# Fitting a minibinder to a sigma factor

How does a small helical protein grip a surface where oily side chains and tyrosine rings lie among charged groups? Covering the nonpolar patches releases water favorably, but burying a charge without a partner is costly. A 93-residue minibinder faces this problem on a Sigma-70 family RNA polymerase sigma factor from Bacillota.

Target sequence, possibly a single domain: MMRYTKKDERRRAFLRELKNYKGNKELMKYYQEIIDNPHDSIPQVYIERCKKDLIRVKGNMQYVLELIQRLPEKDQEMLMDVFVLDMNRKELLSKYNMSGNLLYYHYNQIARKLADMD

Starting binder: MKKFLSSEIRDAMIAILINLLRFFYKHGDEEAAEKIIRHIEKALNKMEKDPKDKHFFDIFEEIVEEIEKSATNKHKEAADNALEFVEELRKKQ

Structure prediction before any mutation:
């Protein structure tokens, strides 16, 4: 197969949004701080732009959480721990007894399950 | 013939830039961030001493573009948002 299937596209998009979750969380806090505690010199027009971007970032994060909730509970827990809670390597090794490579294999398999749930 | 940049616009650009620097420093490569911060401090001092509109906008763009080159993934988005806003300010001047 030389072309990607629609399921492959959904799997890749899901994995991308999972990997972006930490960055989106950081960006959400950045925009939220500007909105809640703007420096006196920040014009209202800029604050309104930040509000629009915040809505989009929160929407992307919520979409990922909604997709995770469609999975079996064990799969939800692993994805939450790795991408949403951002557990470090020591915490993940302690809980799952897995190397990073093995963990990568497992969450790729989970993403395939989600793509098949169409 | 260029108008002098209003203190309101200058202060807004500086405040936005400081927000970007703090975000990039908090989440970026510390060594690279320190180099960018020192470069930006020199640029901000020039902007305060020479308030010509063109100099302010050009320096701001150069700094944000340098932040953008050093940023990965979602950090570029914050820099792009600031750059777009400043471009809108330039058009209104």
């Amino acid at each position: 197969m030389m072309r990607y299937t629609k399921k492959d596209e959904r799997r890749r998009a899901f994995l991308r949004e999972l990997k972006n979750y930490k960055g989106n969380k950081e960006l959400m806090k950045y925009y939220q701080e500007i909105i809640d505690n703007p420096h006196d010199s920040i014009p209202q027009v800029y604050i309104e732009r930040c509000k629009k971007d915040l809505i989009r970032v929160k929407g992307n994060m919520q979409y990922v959480l909604e997709l995770i909730q469609r999975l079996p509970e064990k799969d939800q827990e692993m994805l939450m721990d790795v991408f949403v809670l951002d557990m470090n390597r020591k915490e993940l090794l302690s809980k799952y007894n897995m190397s990073g490579n093995l963990l990568y294999y497992h969450y790729n398999q989970i993403a395939r399950k989600l793509a098949d749930m169409d | 013939m260029k108008k002098f940049l209003s203190s309101e616009i200058r202060d807004a650009m500086i405040a936005i830039l400081i927000n970007l620097l703090r975000f990039f420093y908090k989440h970026g490569d510390e060594e690279a961030a320190e180099k960018i911060i020192r470069h930006i401090e020199k640029a901000l001092n020039k902007m305060e001493k020479d308030p010509k509109d063109k100099h302010f906008f050009d320096i701001f763009e150069e700094i944000v573009e340098e932040i953008e080159k050093s940023a990965t993934n979602k950090h570029k988005e914050a820099a792009d948002n600031a750059l777009e806003f400043v471009e809108e300010l330039r058009k209104k001047q």

All structures and all effects of replacements here are computed, not measured. Each round starts from the best design so far, and only improvements are carried forward.

## Round 1: E77Q

Q: Binder E77, on helix 4, touches target L27 and forms a salt bridge with target R56. Does E77Q make the association less stable?

A: Yes, predicted stability falls. Glutamine keeps the L27 contact and hydrogen-bonds to R56, while binder H75 loses its hydrogen bond to target E26. Giving up the charge pair may be the cost in this design.

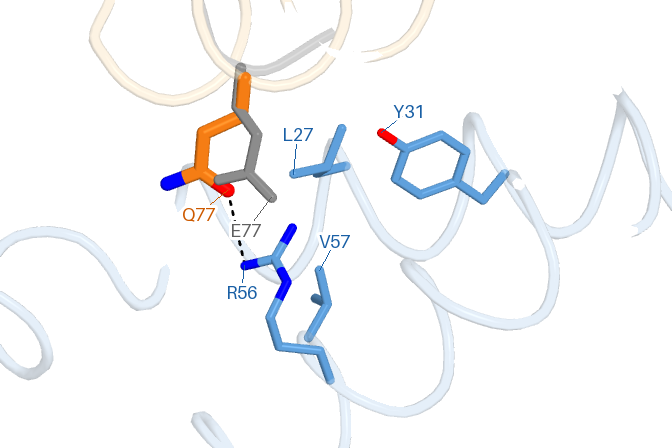
E77Q, with the old side chain gray, the new one orange, and target L27, Y31, R56 and V57 blue. The close-ups each come from a single predicted structure, whose polar contacts are dashed; the discussion ignores those that don't recur across predictions.

## Round 2: A78I

Q: Binder A78, on helix 4, rests against target Y30. Would A78I make a poorer binder?

A: Yes, a much poorer one is predicted, with no reliable placement on the target. Branched isoleucine probably needs more room than the tyrosine leaves.

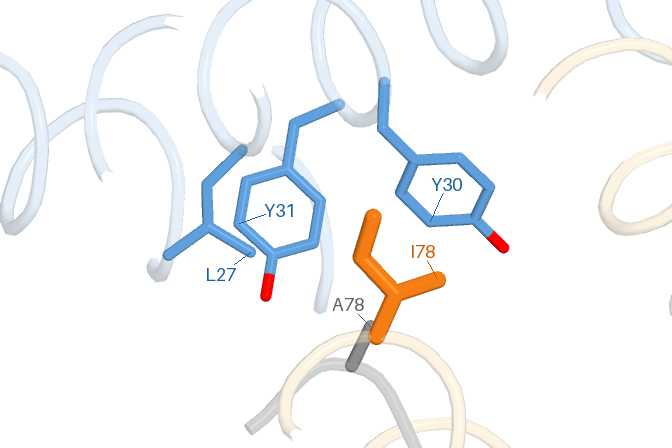
A78I beside target L27, Y30 and Y31.

## Round 3: N73Y

Q: Binder N73, on helix 4, has no lasting target contact. Is N73Y beneficial, detrimental or neutral?

A: Strongly detrimental in the prediction. The binding arrangement becomes uncertain, and the contacts do not explain why.

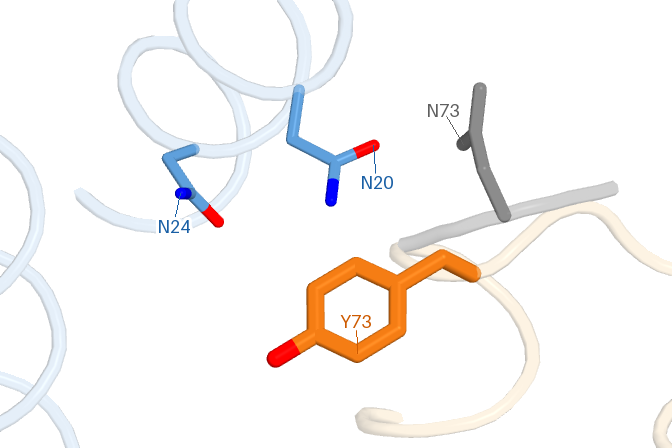
N73Y near target N20 and N24.

## Round 4: E30H

Q: Binder E30 lies in a loop without steady target contact. Would E30H give a stronger or weaker candidate?

A: Neither; predicted binding seems equivalent, so E30 stays. Binder K74 and N81 gain packing against target L27 and R49, respectively, but the histidine stays off the target, probably why little changes.

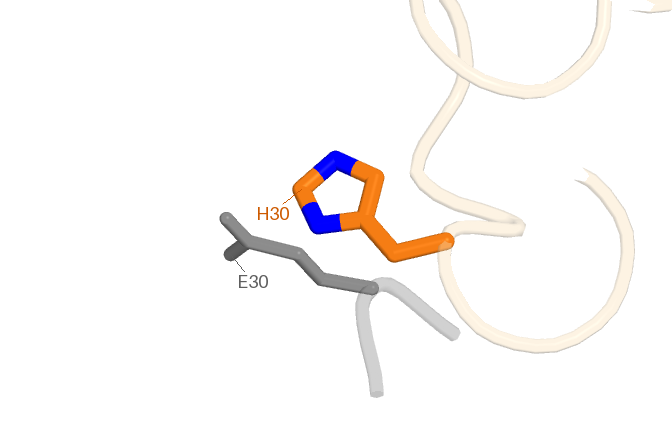
E30H, with no target residue close enough to draw.

## Round 5: I16M and L89W

Q: Binder I16, on helix 1, touches target Y46, while binder L89, on helix 4, has no consistent target partner. Good or bad for binding: I16M with L89W?

A: Very bad, as modelled, leaving no dependable complex. Either reshaped side chain could upset the packing; this round cannot separate them.

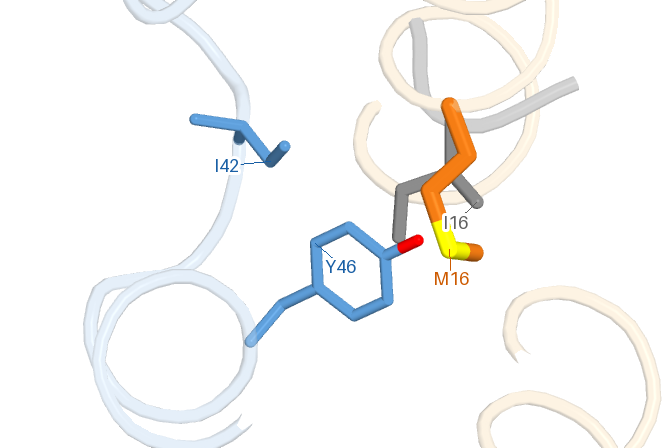
I16M beside target I42 and Y46.

## Round 6: A82L and F85A

Q: On binder helix 4, A82 grazes target Y46, and F85 covers target P43, V45, Y46 and R49. Do A82L and F85A make the binder stick better?

A: No, predicted binding is far worse, with no settled arrangement. Moving bulk along the helix may spoil the fit around Y46.

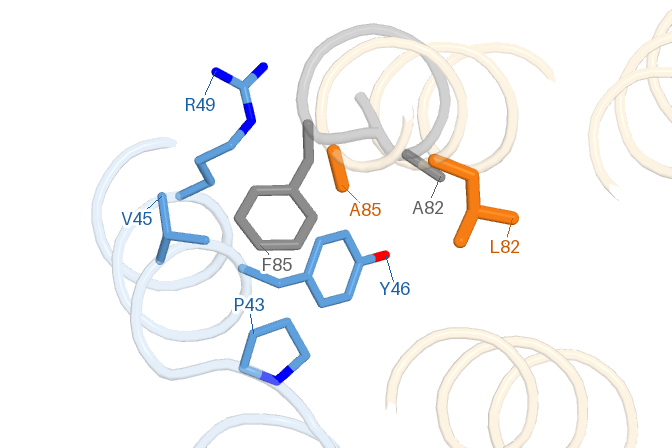
F85A and A82L with target P43, V45, Y46 and R49.

## Round 7: F85A

Q: Binder F85 still covers that same patch. Does F85A alone make the association less stable?

A: No, the modelled association becomes more stable, and F85A is carried forward. Alanine retains contact with target Y46. Binder A15, I16 and N19 gain contacts with target S41, P43 and Y30, respectively, although other contacts go, including binder E84's salt bridge to target R49. Removing the ring may let helix 1 settle better. The comparison also implicates A82L in round 6.

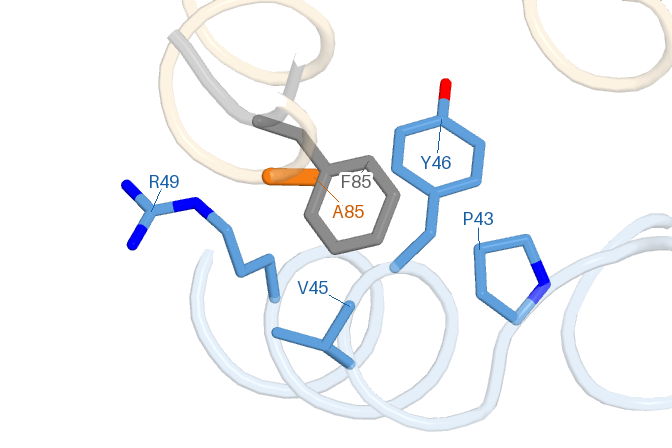
F85A facing target P43, V45, Y46 and R49.

## Round 8: A85L

Q: Binder A85 now touches target Y46. Suppose A85L were present: would binding be poorer?

A: Yes, far poorer by prediction, with no trustworthy placement. Even the larger phenylalanine allowed a defined complex, so leucine's forked shape may matter along with its size.

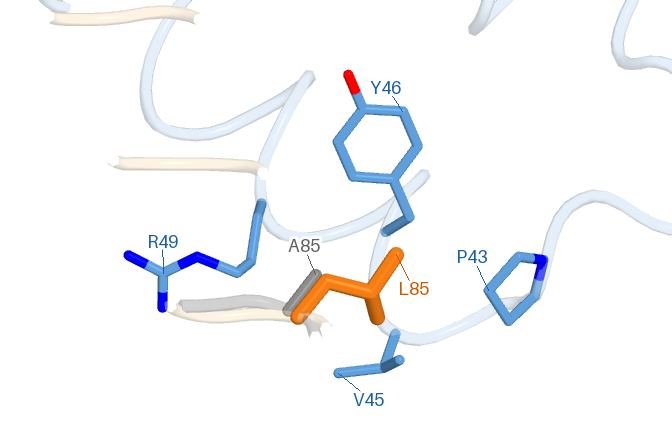
A85L laid onto the earlier design's pose, with target P43, V45, Y46 and R49.

## Round 9: F23N

Q: Binder F23, on helix 1, lies against target E26, L27 and Y30. Which label suits F23N: beneficial, detrimental or neutral?

A: Detrimental, by a large computed margin. No clear complex emerges, probably because a small polar amide cannot replace the ring's broad nonpolar face.

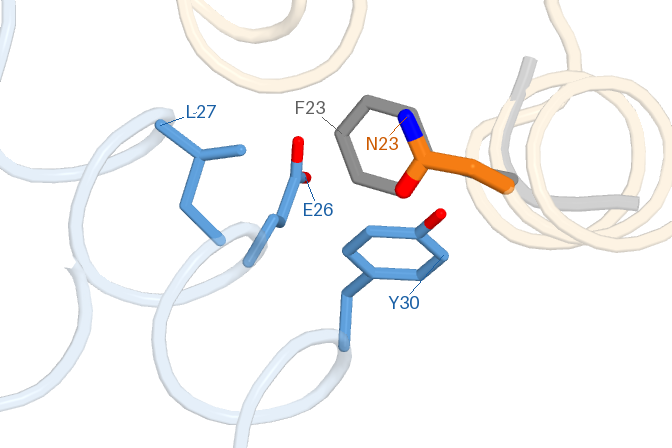
F23N beside target E26, L27 and Y30.

## Round 10: A15G

Q: Binder A15, on helix 1, meets S41 and I42 in a target loop. Is the A15G variant a stronger or weaker candidate?

A: Much weaker, the prediction suggests, and its position is unresolved. Glycine removes the contacting methyl group and may also loosen the helix.

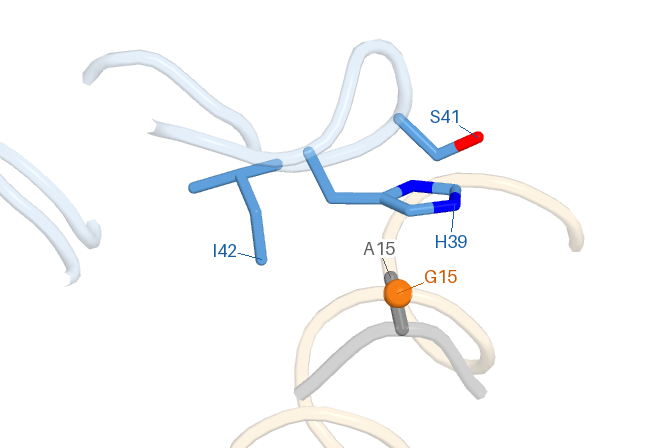
A15G near target H39, S41 and I42.

## Round 11: F23V

Q: Binder F23 spans target E26, L27 and Y30. Is F23V good or bad for binding?

A: Bad, with a large predicted loss and no reliable docking. Valine is nonpolar but short, so together with F23N this suggests that the ring's reach and shape matter.

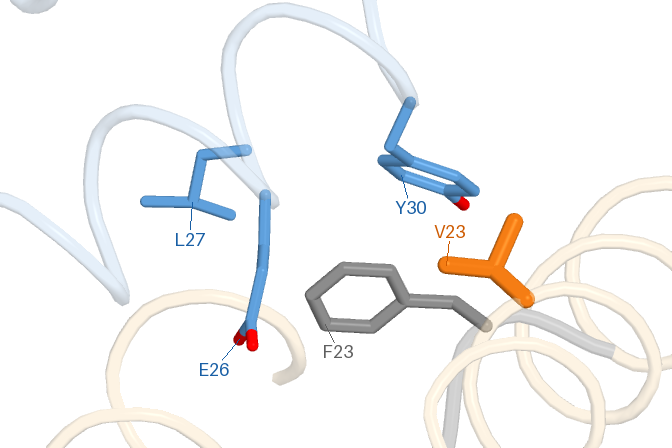
F23V laid onto the earlier design's pose, with target E26, L27 and Y30.

## Round 12: A15I and E77F

Q: Binder A15 touches target S41 and I42, while binder E77 touches target L27 and pairs with R56. Do A15I and E77F help the binder stick?

A: No, computed binding is much worse and the complex is poorly defined. Isoleucine may crowd the loop, and phenylalanine cannot form the salt bridge, but neither effect is isolated.

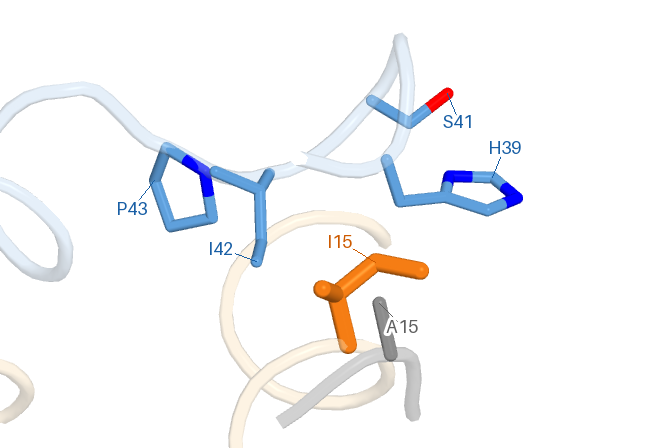
A15I beside target H39, S41, I42 and P43.

## Round 13: A82L and A85L

Q: Binder A82 and A85 both now rest on target Y46. Do A82L and A85L destabilize the association?

A: Yes, predicted stability drops sharply, without a convincing arrangement. As rounds 6 and 8 suggest, leucine seems to fit poorly at either position.

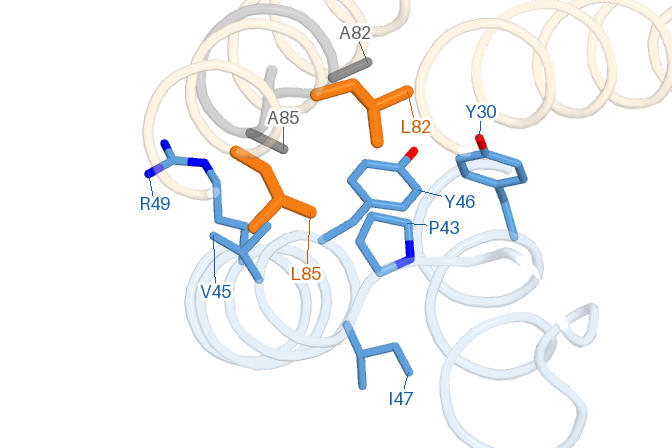
A85L and A82L laid onto the earlier design's pose, with target residues including Y30, V45, Y46 and R49.

## Round 14: N73Y and E77Q

Q: Binder N73 still lacks a steady target partner, and binder E77 still engages target L27 and R56. With N73Y and E77Q, would the binder be poorer?

A: No, it is predicted to be better, and both join F85A in the best design so far. Y73 lies against target N20 and N24 and hydrogen-bonds to N24. Q77 touches L27 and hydrogen-bonds to R56. Binder K74 gives up its N20 contact and N24 hydrogen bond, leaves the like-charged R56, and forms a salt bridge with target E26.

That rearrangement may explain the gain. Each replacement hurt alone while F85 was present, so the reversal could reflect their pairing, F85A, or both.

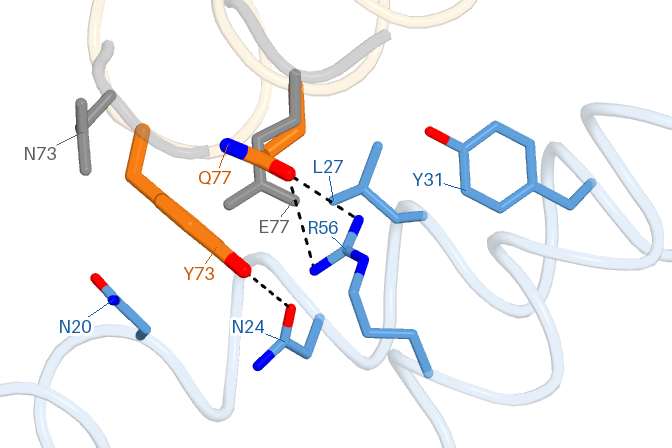
E77Q and N73Y with target N20, N24, L27, Y31 and R56.

## Round 15: I16M

Q: Binder I16 now nestles against target P43 and Y46. Is I16M alone beneficial, detrimental or neutral?

A: Strongly detrimental, as computed. Methionine touches the same residues. Binder N81 loses a hydrogen bond to target D53 and gains one to R49, and binder H27 gains one to target E26. These changes do not readily explain the loss, though isoleucine's stiffer shape may fit better.

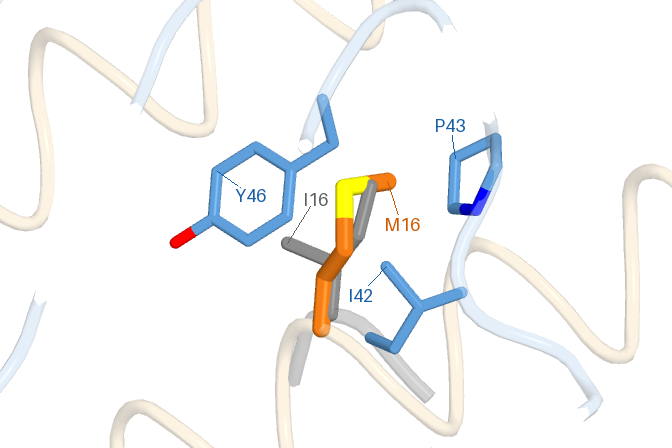
I16M against target I42, P43 and Y46.

## Round 16: L89W

Q: Binder L89 now contacts target P43 and V45. Would L89W alone give a stronger or weaker candidate?

A: A far weaker one is expected. Tryptophan keeps both contacts, but binder N81 loses its hydrogen bond to target D53. The bulky ring may nudge helix 4 out of place.

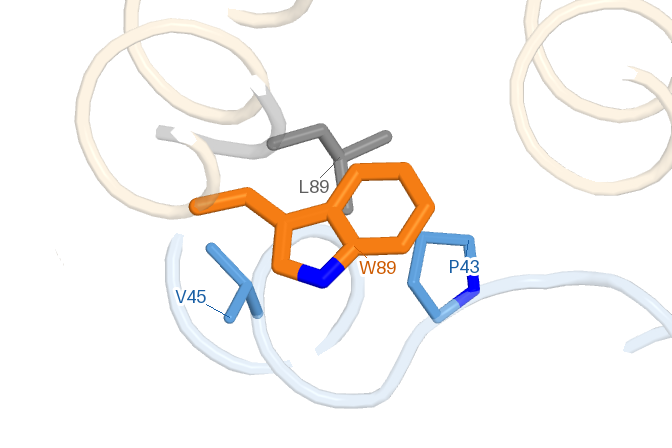
L89W beside target P43 and V45.

## Round 17: D11K and L89W

Q: Binder D11, on helix 1, only brushes target S41, while binder L89 meets target P43 and V45. Good or bad: D11K with L89W?

A: Very bad for predicted binding, with no well-defined complex. L89W alone kept a defined placement, so the charge reversal may add harm.

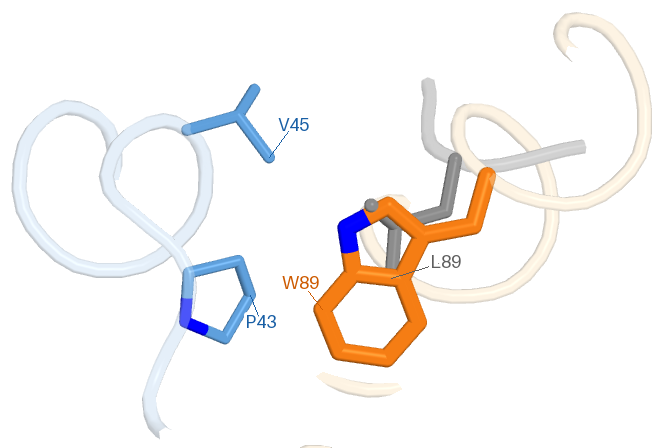
L89W near target P43 and V45.

## What this target wants from a binder

The overall best design comes from round 14 and carries N73Y, E77Q and F85A. It is predicted to bind far better than the start, with a confidently modelled interface.

Final binder: MKKFLSSEIRDAMIAILINLLRFFYKHGDEEAAEKIIRHIEKALNKMEKDPKDKHFFDIFEEIVEEIEKSATYKHKQAADNALEAVEELRKKQ

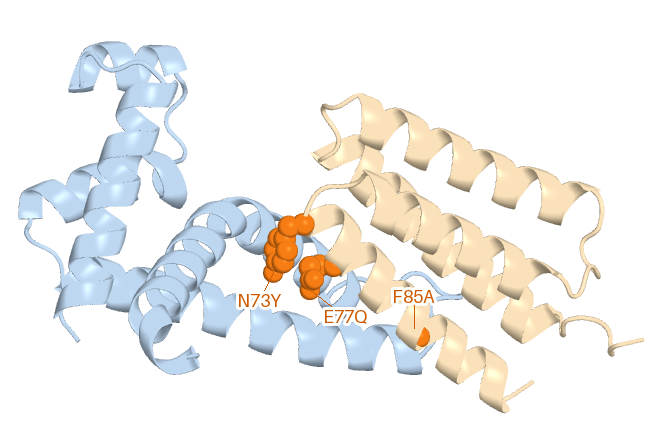
The final complex, with the target pale blue, the binder pale orange, and side chains that differ from the start as orange spheres.

On binder helix 1, the predictions favor closely fitted nonpolar groups: alanine at 15 against the target loop, isoleucine at 16 against target P43 and Y46, and phenylalanine at 23 across target E26, L27 and Y30.

On helix 4, they favor small alanines at 78, 82 and 85, near target Y30 and Y46, and leucine at 89 beside target P43 and V45. With A85 present, they favor Y73 and Q77 together, hydrogen-bonding to target N24 and R56. Binder K74, N81 and E88 add polar links to target E26, D53 and R49, respectively, though no round tests them.

The predictions disfavor branched bulk in place of those alanines, glycine at 15, methionine at 16, losing the ring at 23, and tryptophan at 89. Fit appears to matter more than the amount of nonpolar surface offered.